# Reading an interface one mutation at a time: a binder for an OmpA family protein

The target is an OmpA family protein from Rickettsiaceae.

Target sequence: MDIHKVVLLLVVFSLAGCSTKKSIKNINSAYEATREINKISIQDDLKEKAGDKVYFAFDKTDLSKDAKNVLKKQVEWLQNNPSVQAWIEGHSDEIGTKEYNLALGLKRAIAVSKFLIAQGIEKNRLTAISYGKEKPEILEHTKRSHQLNRRSVTIIVTDQAI

Starting binder sequence: MSEEERYAARLFAILDRAASGAPGTDEREIKRELREVLEEADPDIQPPYVLAAFYRRGGGGDPDAAMARFEETVARAMRENSVDPLIEEIRKL

In silico complex, binder last:
């Protein structure tokens, strides 16, 4: 199945005349601002104490020694913060198709998730998500940018049931 | 919470309600809600979250199997012009 057909079908769903009024919520904006500030503070603590990113070689999903060292620190951090949940985001550079890179990103996120679980993190605290090539860290088209985009990112999420 | 996180949370909540079969679950309402959420998103944003939902509810198995299941389910949804294949598949997981 071509991912281009999937994208086209979803666009057709988007053309069903949906009103923008449904995207406007009667959510307390102060509540949202407070949750966002708290998330930023916790995320920064993760970055400072452990690091939030690990990187991959081209077309690879195996964890390097440096990646494992970061993830061991993330394990310690997650154990010291037992109430938090996290998304493990997988990303790729721009090379290849959208569907190939979606699968590659998923495998990267799963590799990180499995390492964390093997080190004692409960499976239900982690959600593997792949963005493929659709959310680059760096938009430039250089070899350096590609290296920075081949990554997994640990994102702390607030009180969201999955 | 980012816009994308809010989107994912809504999608996951709808899929959880569809899968749980909770008493008082309105099948037509779940289908309407799911269609609305999918229609609101940029088409490049939706696949990551649908795939994540399938992978998580499937117990975190083989990622190649999860991709194949996702692709087949989307193909069925396209052929039927319906969200029913998505709901049916998530309920198997």
């Amino acid at each position: 199945m071509d991912i281009h057909k999937v994208v086209l079908l979803l666009v057709v769903f988007s053309l069903a005349g949906c009103s923008t009024k449904k995207s406007i919520k009667n959510i307390n904006s102060a509540y949202e601002a407070t949750r966002e500030i708290n998330k930023i503070s916790i995320q920064d603590d993760l970055k400072e104490k452990a690091g939030d990113k690990v990187y991959f070689a081209f077309d690879k999903t195996d964890l390097s020694k440096d990646a494992k060292n970061v993830l061991k620190k993330q394990v310690e951090w997650l154990q010291n913060n037992p109430s938090v949940q996290a998304w493990i985001e997988g990303h790729s550079d721009e090379i290849g198709t959208k569907e190939y890179n979606l699968a590659l990103g998923l495998k990267r996120a799963i590799a990180v998730s499995k390492f964390l679980i093997a080190q004692g993190i409960e499976k239900n605290r982690l959600t593997a998500i792949s963005y493929g090539k659709e959310k680059p860290e760096i938009l430039e088209h250089t070899k350096r940018s590609h290296q920075l985009n081949r990554r997994s990112v640990t994102i702390i999420v607030t009180d969201q049931a999955i | 919470m980012s816009e994308e996180e809010r989107y994912a949370a809504r999608l996951f909540a709808i899929l959880d309600r569809a899968a749980s079969g909770a008493p008082g679950t309105d099948e037509r309402e779940i289908k309407r809600e799911l269609r609305e959420v999918l229609e609101e998103a940029d088409p490049d944003i939706q696949p990551p979250y649908v795939l994540a939902a399938f992978y998580r509810r499937g117990g975190g198995g083989d990622p190649d199997a999860a991709m194949a299941r996702f692709e087949e389910t989307v193909a069925r949804a396209m052929r039927e012009n319906s969200v029913d294949p998505l709901i049916e598949e998530i309920r198997k997981l």

Every structure and every change in binding described here comes from a prediction model; nothing has been measured in the lab.

## Phe12Trp with Asn81Gly

Start with two mutations made together in the starting design, which is the current lead: Phe12Trp in the binder's first helix and Asn81Gly in a loop. After them, does binding to the target go down?

No, it is predicted to go up, and by a large margin. In the starting design, Phe12 rests against the target's Ile162. Trp12 instead lies against the target's Trp87 and Ile129, while the whole binder shifts slightly and its Met67 gains contact with the target's Glu99. Position 81 has no steady target contact before or after. A likely reason is that tryptophan's larger aromatic surface suits this nonpolar patch, but the two mutations arrive together, so the gain belongs to the pair. Both carry forward into the new lead.

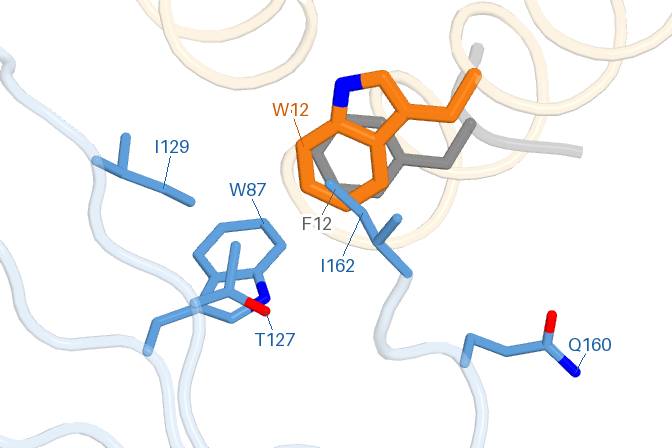
Close-up of Phe12Trp, with the old side chain in gray, the new one in orange and the target's residues, including Trp87, Ile129 and Ile162, in blue. Dashes in these pictures mark polar contacts in a single prediction; a bond that most other predictions lack is treated as absent in the text.

## Ser2Ala

Ser2 sits in the loop at the very start of the binder. How does Ser2Ala alter the interaction between the binder and the target?

It leaves the predicted interaction about as it was. Ser2 makes no steady contact with the target, and Ala2 only grazes the target's Glu36. Nearby, the binder's Glu4 loses its contact with the target's Trp87, yet the overall prediction hardly moves. The simplest inference is that a small side chain at the edge of the interface has little to give or take away. The lead stays as it was, with Ser2 in place.

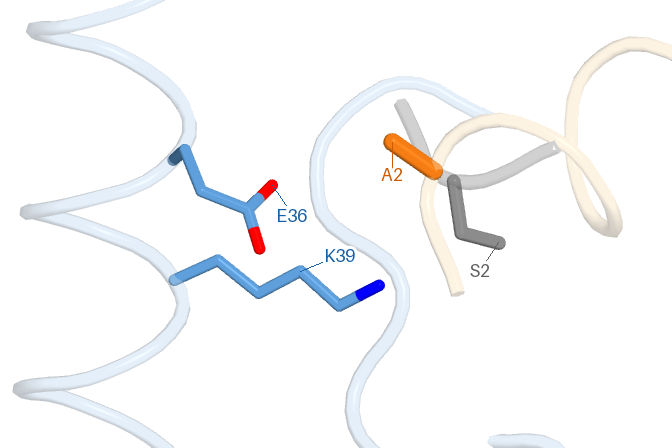
Close-up of Ser2Ala beside the target's Glu36 and Lys39.

## Pro48Glu

Pro48 belongs to the binder's third helix. True or false: the Pro48Glu variant would outperform the current lead in binding the target?

False; it is predicted to do far worse. In the lead, Pro48 nestles against the target's Ser130 and Tyr131. With Glu48, the model can't settle on a way for the binder to dock, so there are no new contacts to trust. One plausible reason is that glutamate puts a negative charge where a compact, nonpolar side chain had been in close contact. Pro48 stays.

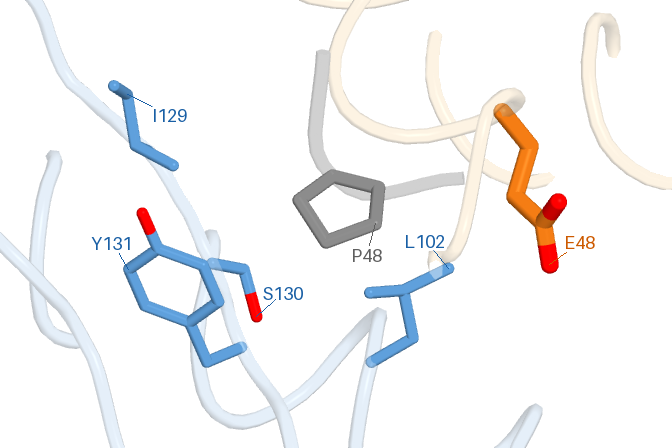
Close-up of Pro48Glu, with the variant laid onto the lead's pose, near the target's Ser130 and Tyr131.

## Glu5Ala with Ala52Tyr

Here one side chain shrinks and another grows: Glu5Ala in the first helix, Ala52Tyr in the third. Should you worry that this pair might wreck binding?

Yes, binding is predicted to worsen greatly. In the lead, Glu5 lies along the target's Trp87 and Val157, and Ala52 lightly touches the target's Ala128 and Ile129. The variant has no dependable docked arrangement. Alanine is too short to replace glutamate's reach, and tyrosine may be too bulky for a spot where alanine fits closely. Either could be at fault, and this variant can't separate them. Neither mutation is kept.

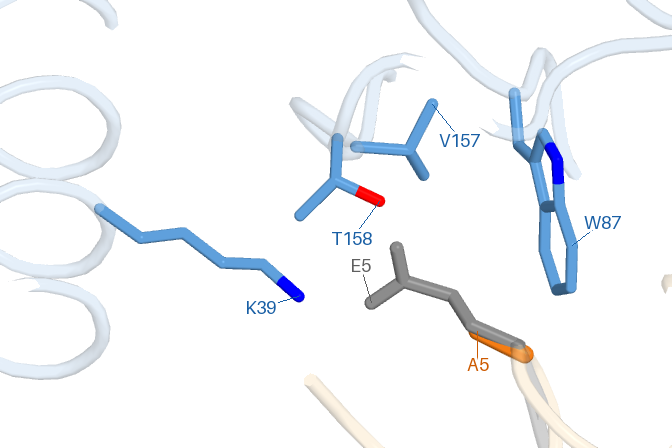
Close-up of Glu5Ala, with the variant laid onto the lead's pose, near the target's Lys39, Trp87 and Val157.

## Glu5Ile, Tyr55Gln, Arg56Gln and Pro63Asp

Four mutations now arrive at once: Glu5Ile in the first helix, Tyr55Gln and Arg56Gln in the third, and Pro63Asp in the fourth. Do they disrupt the binder's association with the target?

Yes, association is predicted to be badly disrupted. In the lead, Glu5 contacts the target's Trp87 and Val157, Tyr55 rests on Ile110, and Pro63 sits against Leu106, Lys107 and Ile110. Arg56 makes lighter contact with Asn124, Leu126 and Thr127. None of these can be traced in the variant, because its placement on the target is too uncertain. The set strips an aromatic ring and a positive charge from the binder's surface, which may contribute, but no single mutation can be blamed. The lead is unchanged.

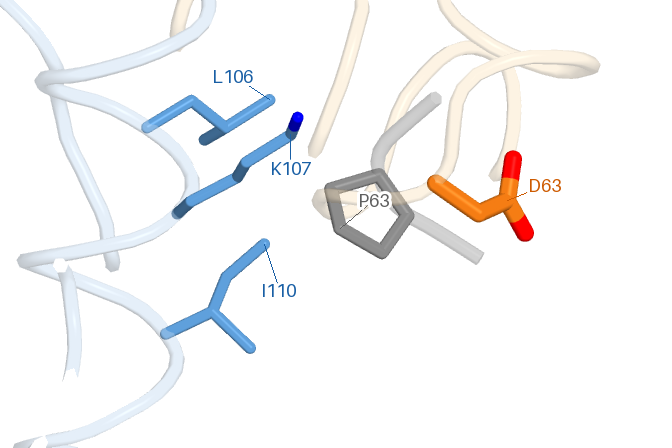
Close-up of Pro63Asp, with the variant laid onto the lead's pose, near the target's Leu106, Lys107 and Ile110.

## Gly60Asp

Gly60 lies in the loop between the binder's third and fourth helices. After the Gly60Asp mutation, is binding to the target going down?

No, it is predicted to go up. Gly60 has no steady contact with the target, whereas Asp60 reaches the target's Lys123 and forms a salt bridge with it. The pose shifts a little, and the binder's Phe70 gives up its contact with the target's Leu102. The natural inference is that a negative charge facing a lysine more than pays for that loss. Asp60 joins the lead.

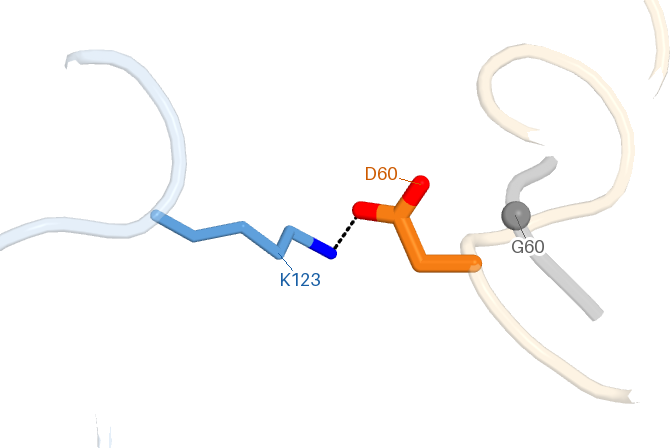
Close-up of Gly60Asp beside the target's Lys123.

## Ile45Lys

Ile45 is in the third helix. How does Ile45Lys, made alone, alter the interaction between the binder and the target?

The interaction is predicted to be greatly diminished. That is hard to read from position 45 itself: neither Ile45 nor Lys45 makes a steady contact with the target. What does change is the docking, as the binder settles in a different pose. The contacts don't explain why. The lead keeps Ile45 for now.

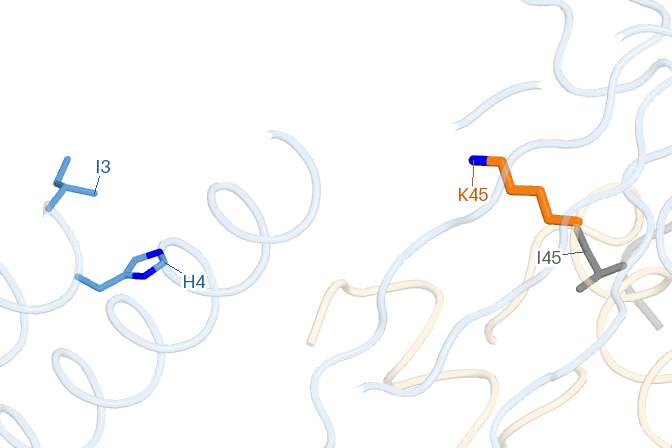
Close-up of Ile45Lys, with the target's Ile3 and His4 drawn.

## Ile45Lys, Tyr49Phe, Val50Leu and Met78Gln

The same Ile45Lys returns in company, with Tyr49Phe and Val50Leu also in the third helix and Met78Gln in the fourth. True or false: this variant would outperform the current lead in binding the target?

True; it is predicted to do better. Tyr49 touches the target's Trp87, Ile129 and Tyr131 and also hydrogen-bonds to Tyr131. Phe49 loses that hydrogen bond but keeps all three packing contacts, which suggests that the aromatic ring matters more here than the hydroxyl. Positions 45, 50 and 78 make no steady target contact before or after, though the binder's Asp44 now also touches the target's Glu134. The credit belongs to the group, and so does the lesson about Lys45: harmful alone, it is tolerated in this set. All four mutations carry forward.

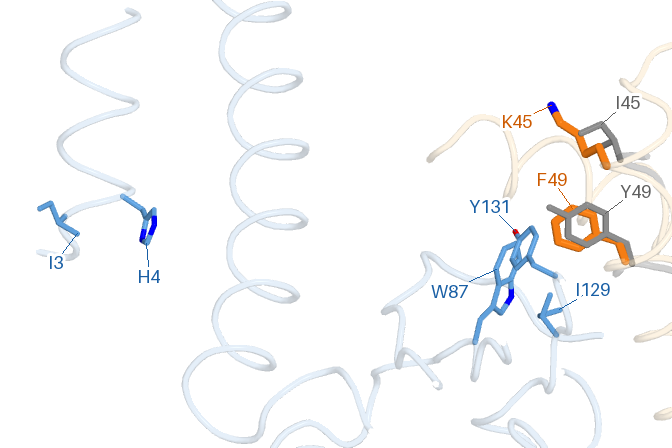
Close-up of Tyr49Phe and Ile45Lys, with the target's Trp87, Ile129 and Tyr131 among the residues drawn.

## Ala53Glu with Met67Leu

Next come Ala53Glu in the third helix and Met67Leu in the fourth. Should you worry that they might wreck binding?

Yes, binding is predicted to worsen greatly. Met67 spans the target's Glu99, Leu102 and Ala103, but Leu67 keeps only Ala103. Ala53 brushes the target's Ile162, and Glu53 makes no steady contact. The pose shifts too: Glu4 lets go of the target's Trp87, Trp12 of Ile129, and Glu5 of its hydrogen bond to the backbone of Thr158. Leucine's shorter side chain may cover less of the target, but the two mutations can't be told apart. Neither is kept.

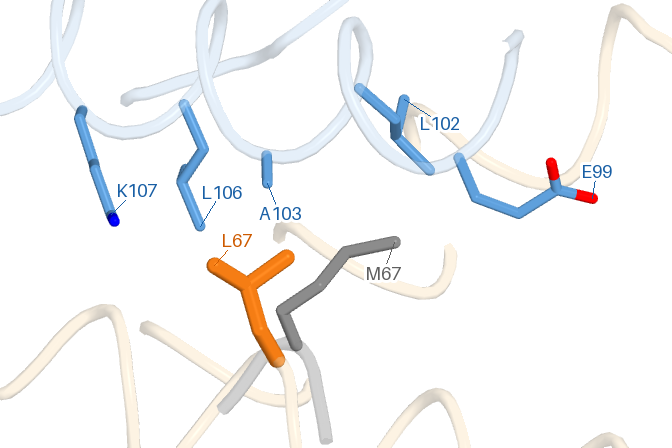
Close-up of Met67Leu near the target's Glu99, Leu102 and Ala103.

## Arg56Leu

Arg56, in the third helix, was last changed as one of four. Now it changes alone. Does Arg56Leu disrupt the binder's association with the target?

Yes, association is predicted to be severely disrupted. In the lead, Arg56 hydrogen-bonds to the backbone of the target's Leu126 and lies against Ile162. The model finds no reliable placement for the Leu56 variant. Leucine can be nonpolar company for Ile162, but its side chain can't form a hydrogen bond, which is a reasonable explanation for the loss. Arg56 stays.

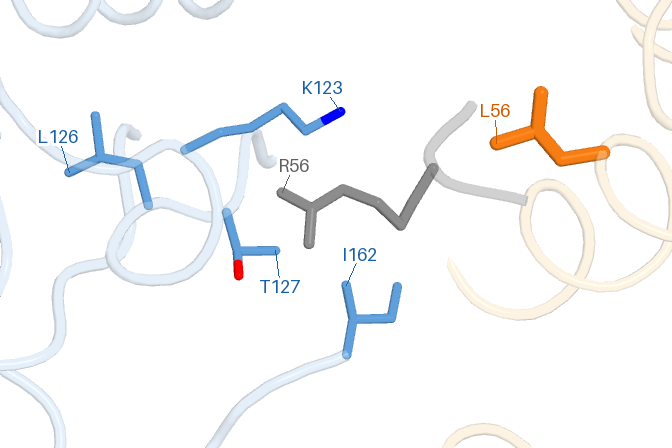
Close-up of Arg56Leu, with the variant laid onto the lead's pose, near the target's Leu126, Thr127 and Ile162.

## Tyr55Phe

This mutation, next door in the third helix, removes a single hydroxyl group. After Tyr55Phe, is binding to the target going down?

Yes, it is predicted to go down sharply. Tyr55 rests on the target's Ile110, a contact that phenylalanine might be expected to keep, yet the variant has no dependable pose. The lead shows no hydrogen bond from Tyr55 to the target, so the contacts don't explain the size of this drop. Tyr55 remains.

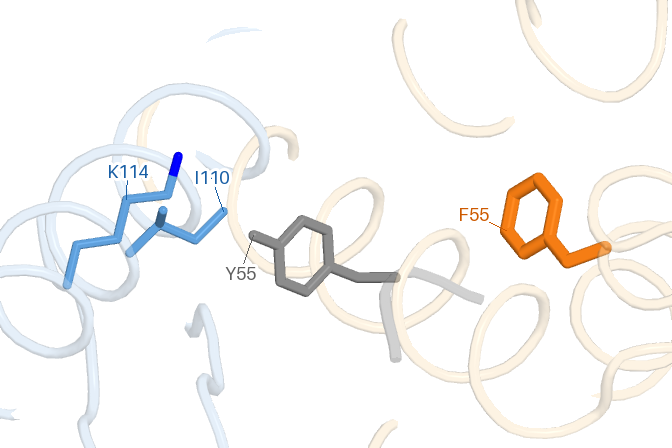
Close-up of Tyr55Phe, with the variant laid onto the lead's pose, near the target's Ile110 and Lys114.

## Phe49His

Position 49 has already gone from tyrosine to phenylalanine. How does Phe49His alter the interaction between the binder and the target?

The interaction is predicted to be greatly diminished. His49 still touches the target's Trp87 and Ile129 but loses Tyr131. As the pose shifts, Glu4 picks up Tyr131, with a hydrogen bond, but leaves Trp87, while Glu5 loses both Val157 and its hydrogen bond to the backbone of Thr158. Histidine is aromatic but smaller and more polar than phenylalanine, so it probably fills this nonpolar site less well. Phe49 stays.

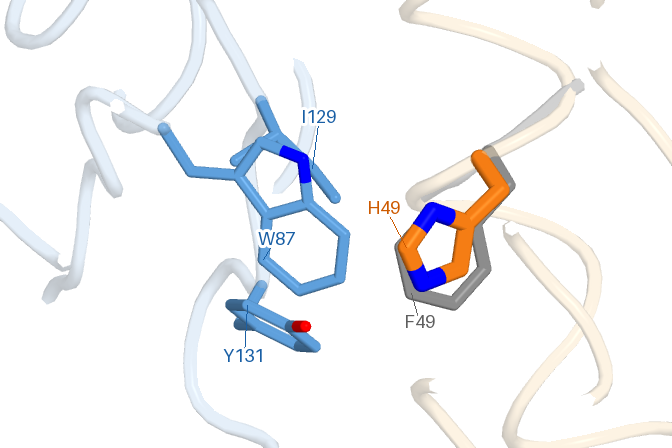
Close-up of Phe49His near the target's Trp87, Ile129 and Tyr131.

## Phe49Gly

Now the side chain at position 49 goes altogether. True or false: the Phe49Gly variant would outperform the current lead in binding the target?

False; it is predicted to do far worse. Phe49's contacts with the target's Trp87, Ile129 and Tyr131 all depend on its ring, and glycine has no side chain to offer in its place. The model no longer docks the binder with any certainty. Losing that nonpolar surface is the likely cause. Phe49 is retained.

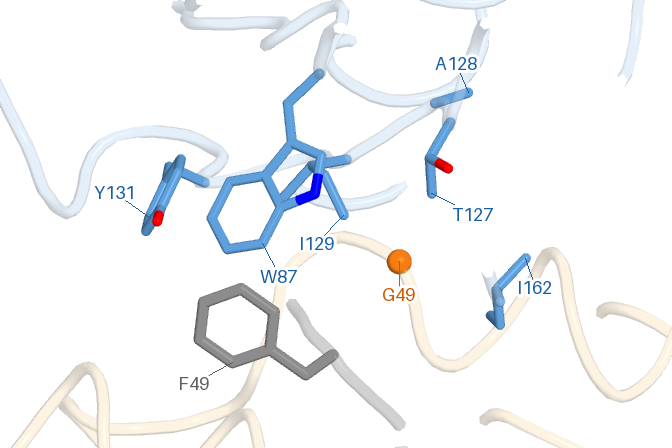
Close-up of Phe49Gly, with the variant laid onto the lead's pose, near the target's Trp87, Ile129 and Tyr131.

## Trp12Phe

This mutation puts the original residue back at position 12, alone and in the current lead. Should you worry that Trp12Phe might wreck binding?

Yes, binding is predicted to worsen greatly. Trp12 now spans the target's Trp87, Thr127, Ile129 and Ile162, while Phe12 just grazes Thr127. Arg56 also loses its hydrogen bond to the backbone of Leu126 and its contact with Ile162. The smaller ring probably can't cover the same patch. Because nothing else is mutated, this drop can be assigned to position 12. Trp12 stays.

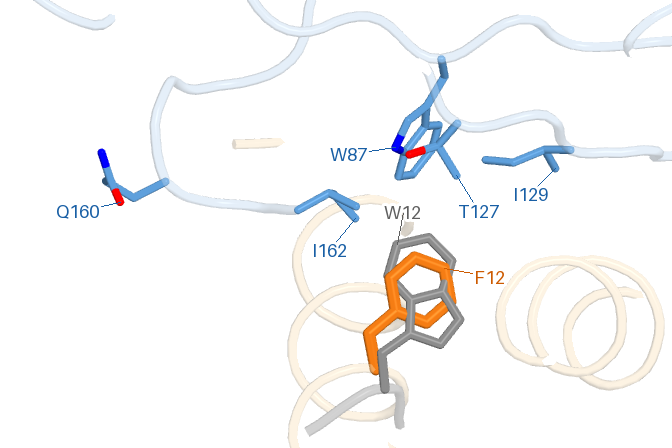
Close-up of Trp12Phe near the target's Trp87, Thr127, Ile129 and Ile162.

## Met1Val, Glu5Phe, Trp12Ile and Tyr55Glu

The last variant combines Met1Val in the opening loop, Glu5Phe and Trp12Ile in the first helix, and Tyr55Glu in the third. Do they disrupt the binder's association with the target?

Yes, association is predicted to be strongly disrupted. Phe5 still meets the target's Trp87 and adds Ile155, but it can't replace Glu5's salt bridge with Lys39 or its hydrogen bond to the backbone of Thr158. Ile12 loses all of Trp12's steady contacts, and Val1 loses Met1's light ones. Glu55 still touches Ile110. Lost charge pairing and lost aromatic surface both fit the result, though their shares can't be separated. None of the four is kept.

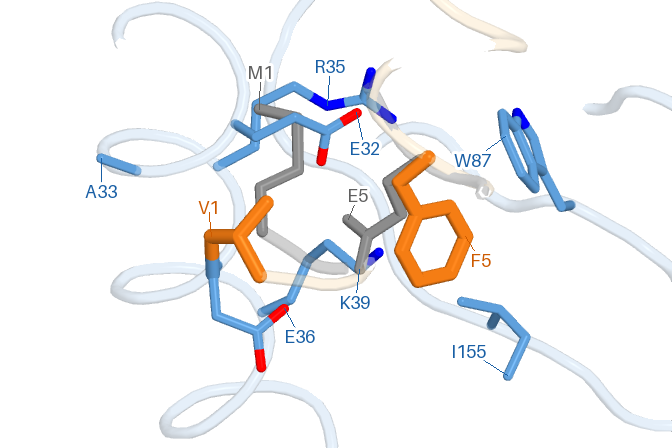
Close-up of Glu5Phe and Met1Val, with the old binder laid onto the new pose, near the target's Glu36, Lys39, Trp87 and Ile155.

## The design that remains

The overall best is the lead that emerged from the four-mutation variant with Tyr49Phe. It carries Phe12Trp, Asn81Gly, Gly60Asp, Ile45Lys, Tyr49Phe, Val50Leu and Met78Gln, and it is predicted to bind far better than the starting design.

Final binder sequence: MSEEERYAARLWAILDRAASGAPGTDEREIKRELREVLEEADPDKQPPFLLAAFYRRGGDGDPDAAMARFEETVARAQREGSVDPLIEEIRKL

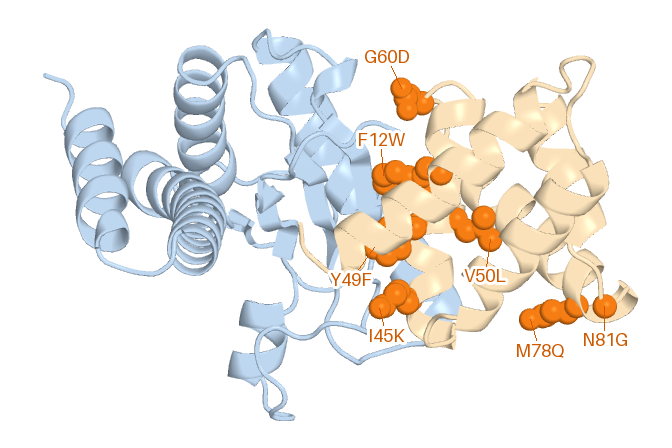
The whole final complex, with the target in pale blue, the binder in pale orange and the side chains that differ from the start shown as orange spheres.

## What this target wants from a binder

The predictions favor a broad aromatic surface against the target's Trp87, Ile129 and their neighbors. Position 12 wants tryptophan; phenylalanine alone is clearly worse. Position 49 wants phenylalanine or tyrosine, not histidine or glycine.

Around that core, they favor keeping Pro48, Tyr55 and Arg56, since a single mutation at each is costly. At position 55 even phenylalanine fails, for reasons the contacts don't show.

Charge should answer charge. Asp60 helps by meeting the target's Lys123, and Glu5 pairs with Lys39. Replacements for Glu5 appear only in losing groups, so its own worth is likely but unproven. The same caution applies to Met67 and Pro63. Glu4, Asp44 and Asp64 also pair with target lysines, but they are never mutated here.

Avoid putting a negative charge at position 48 or trimming side chains that cover the nonpolar patch. Be wary, too, of judging a mutation by contacts alone: Lys45 touches nothing steadily, yet it is predicted to hurt alone and to be tolerated in company.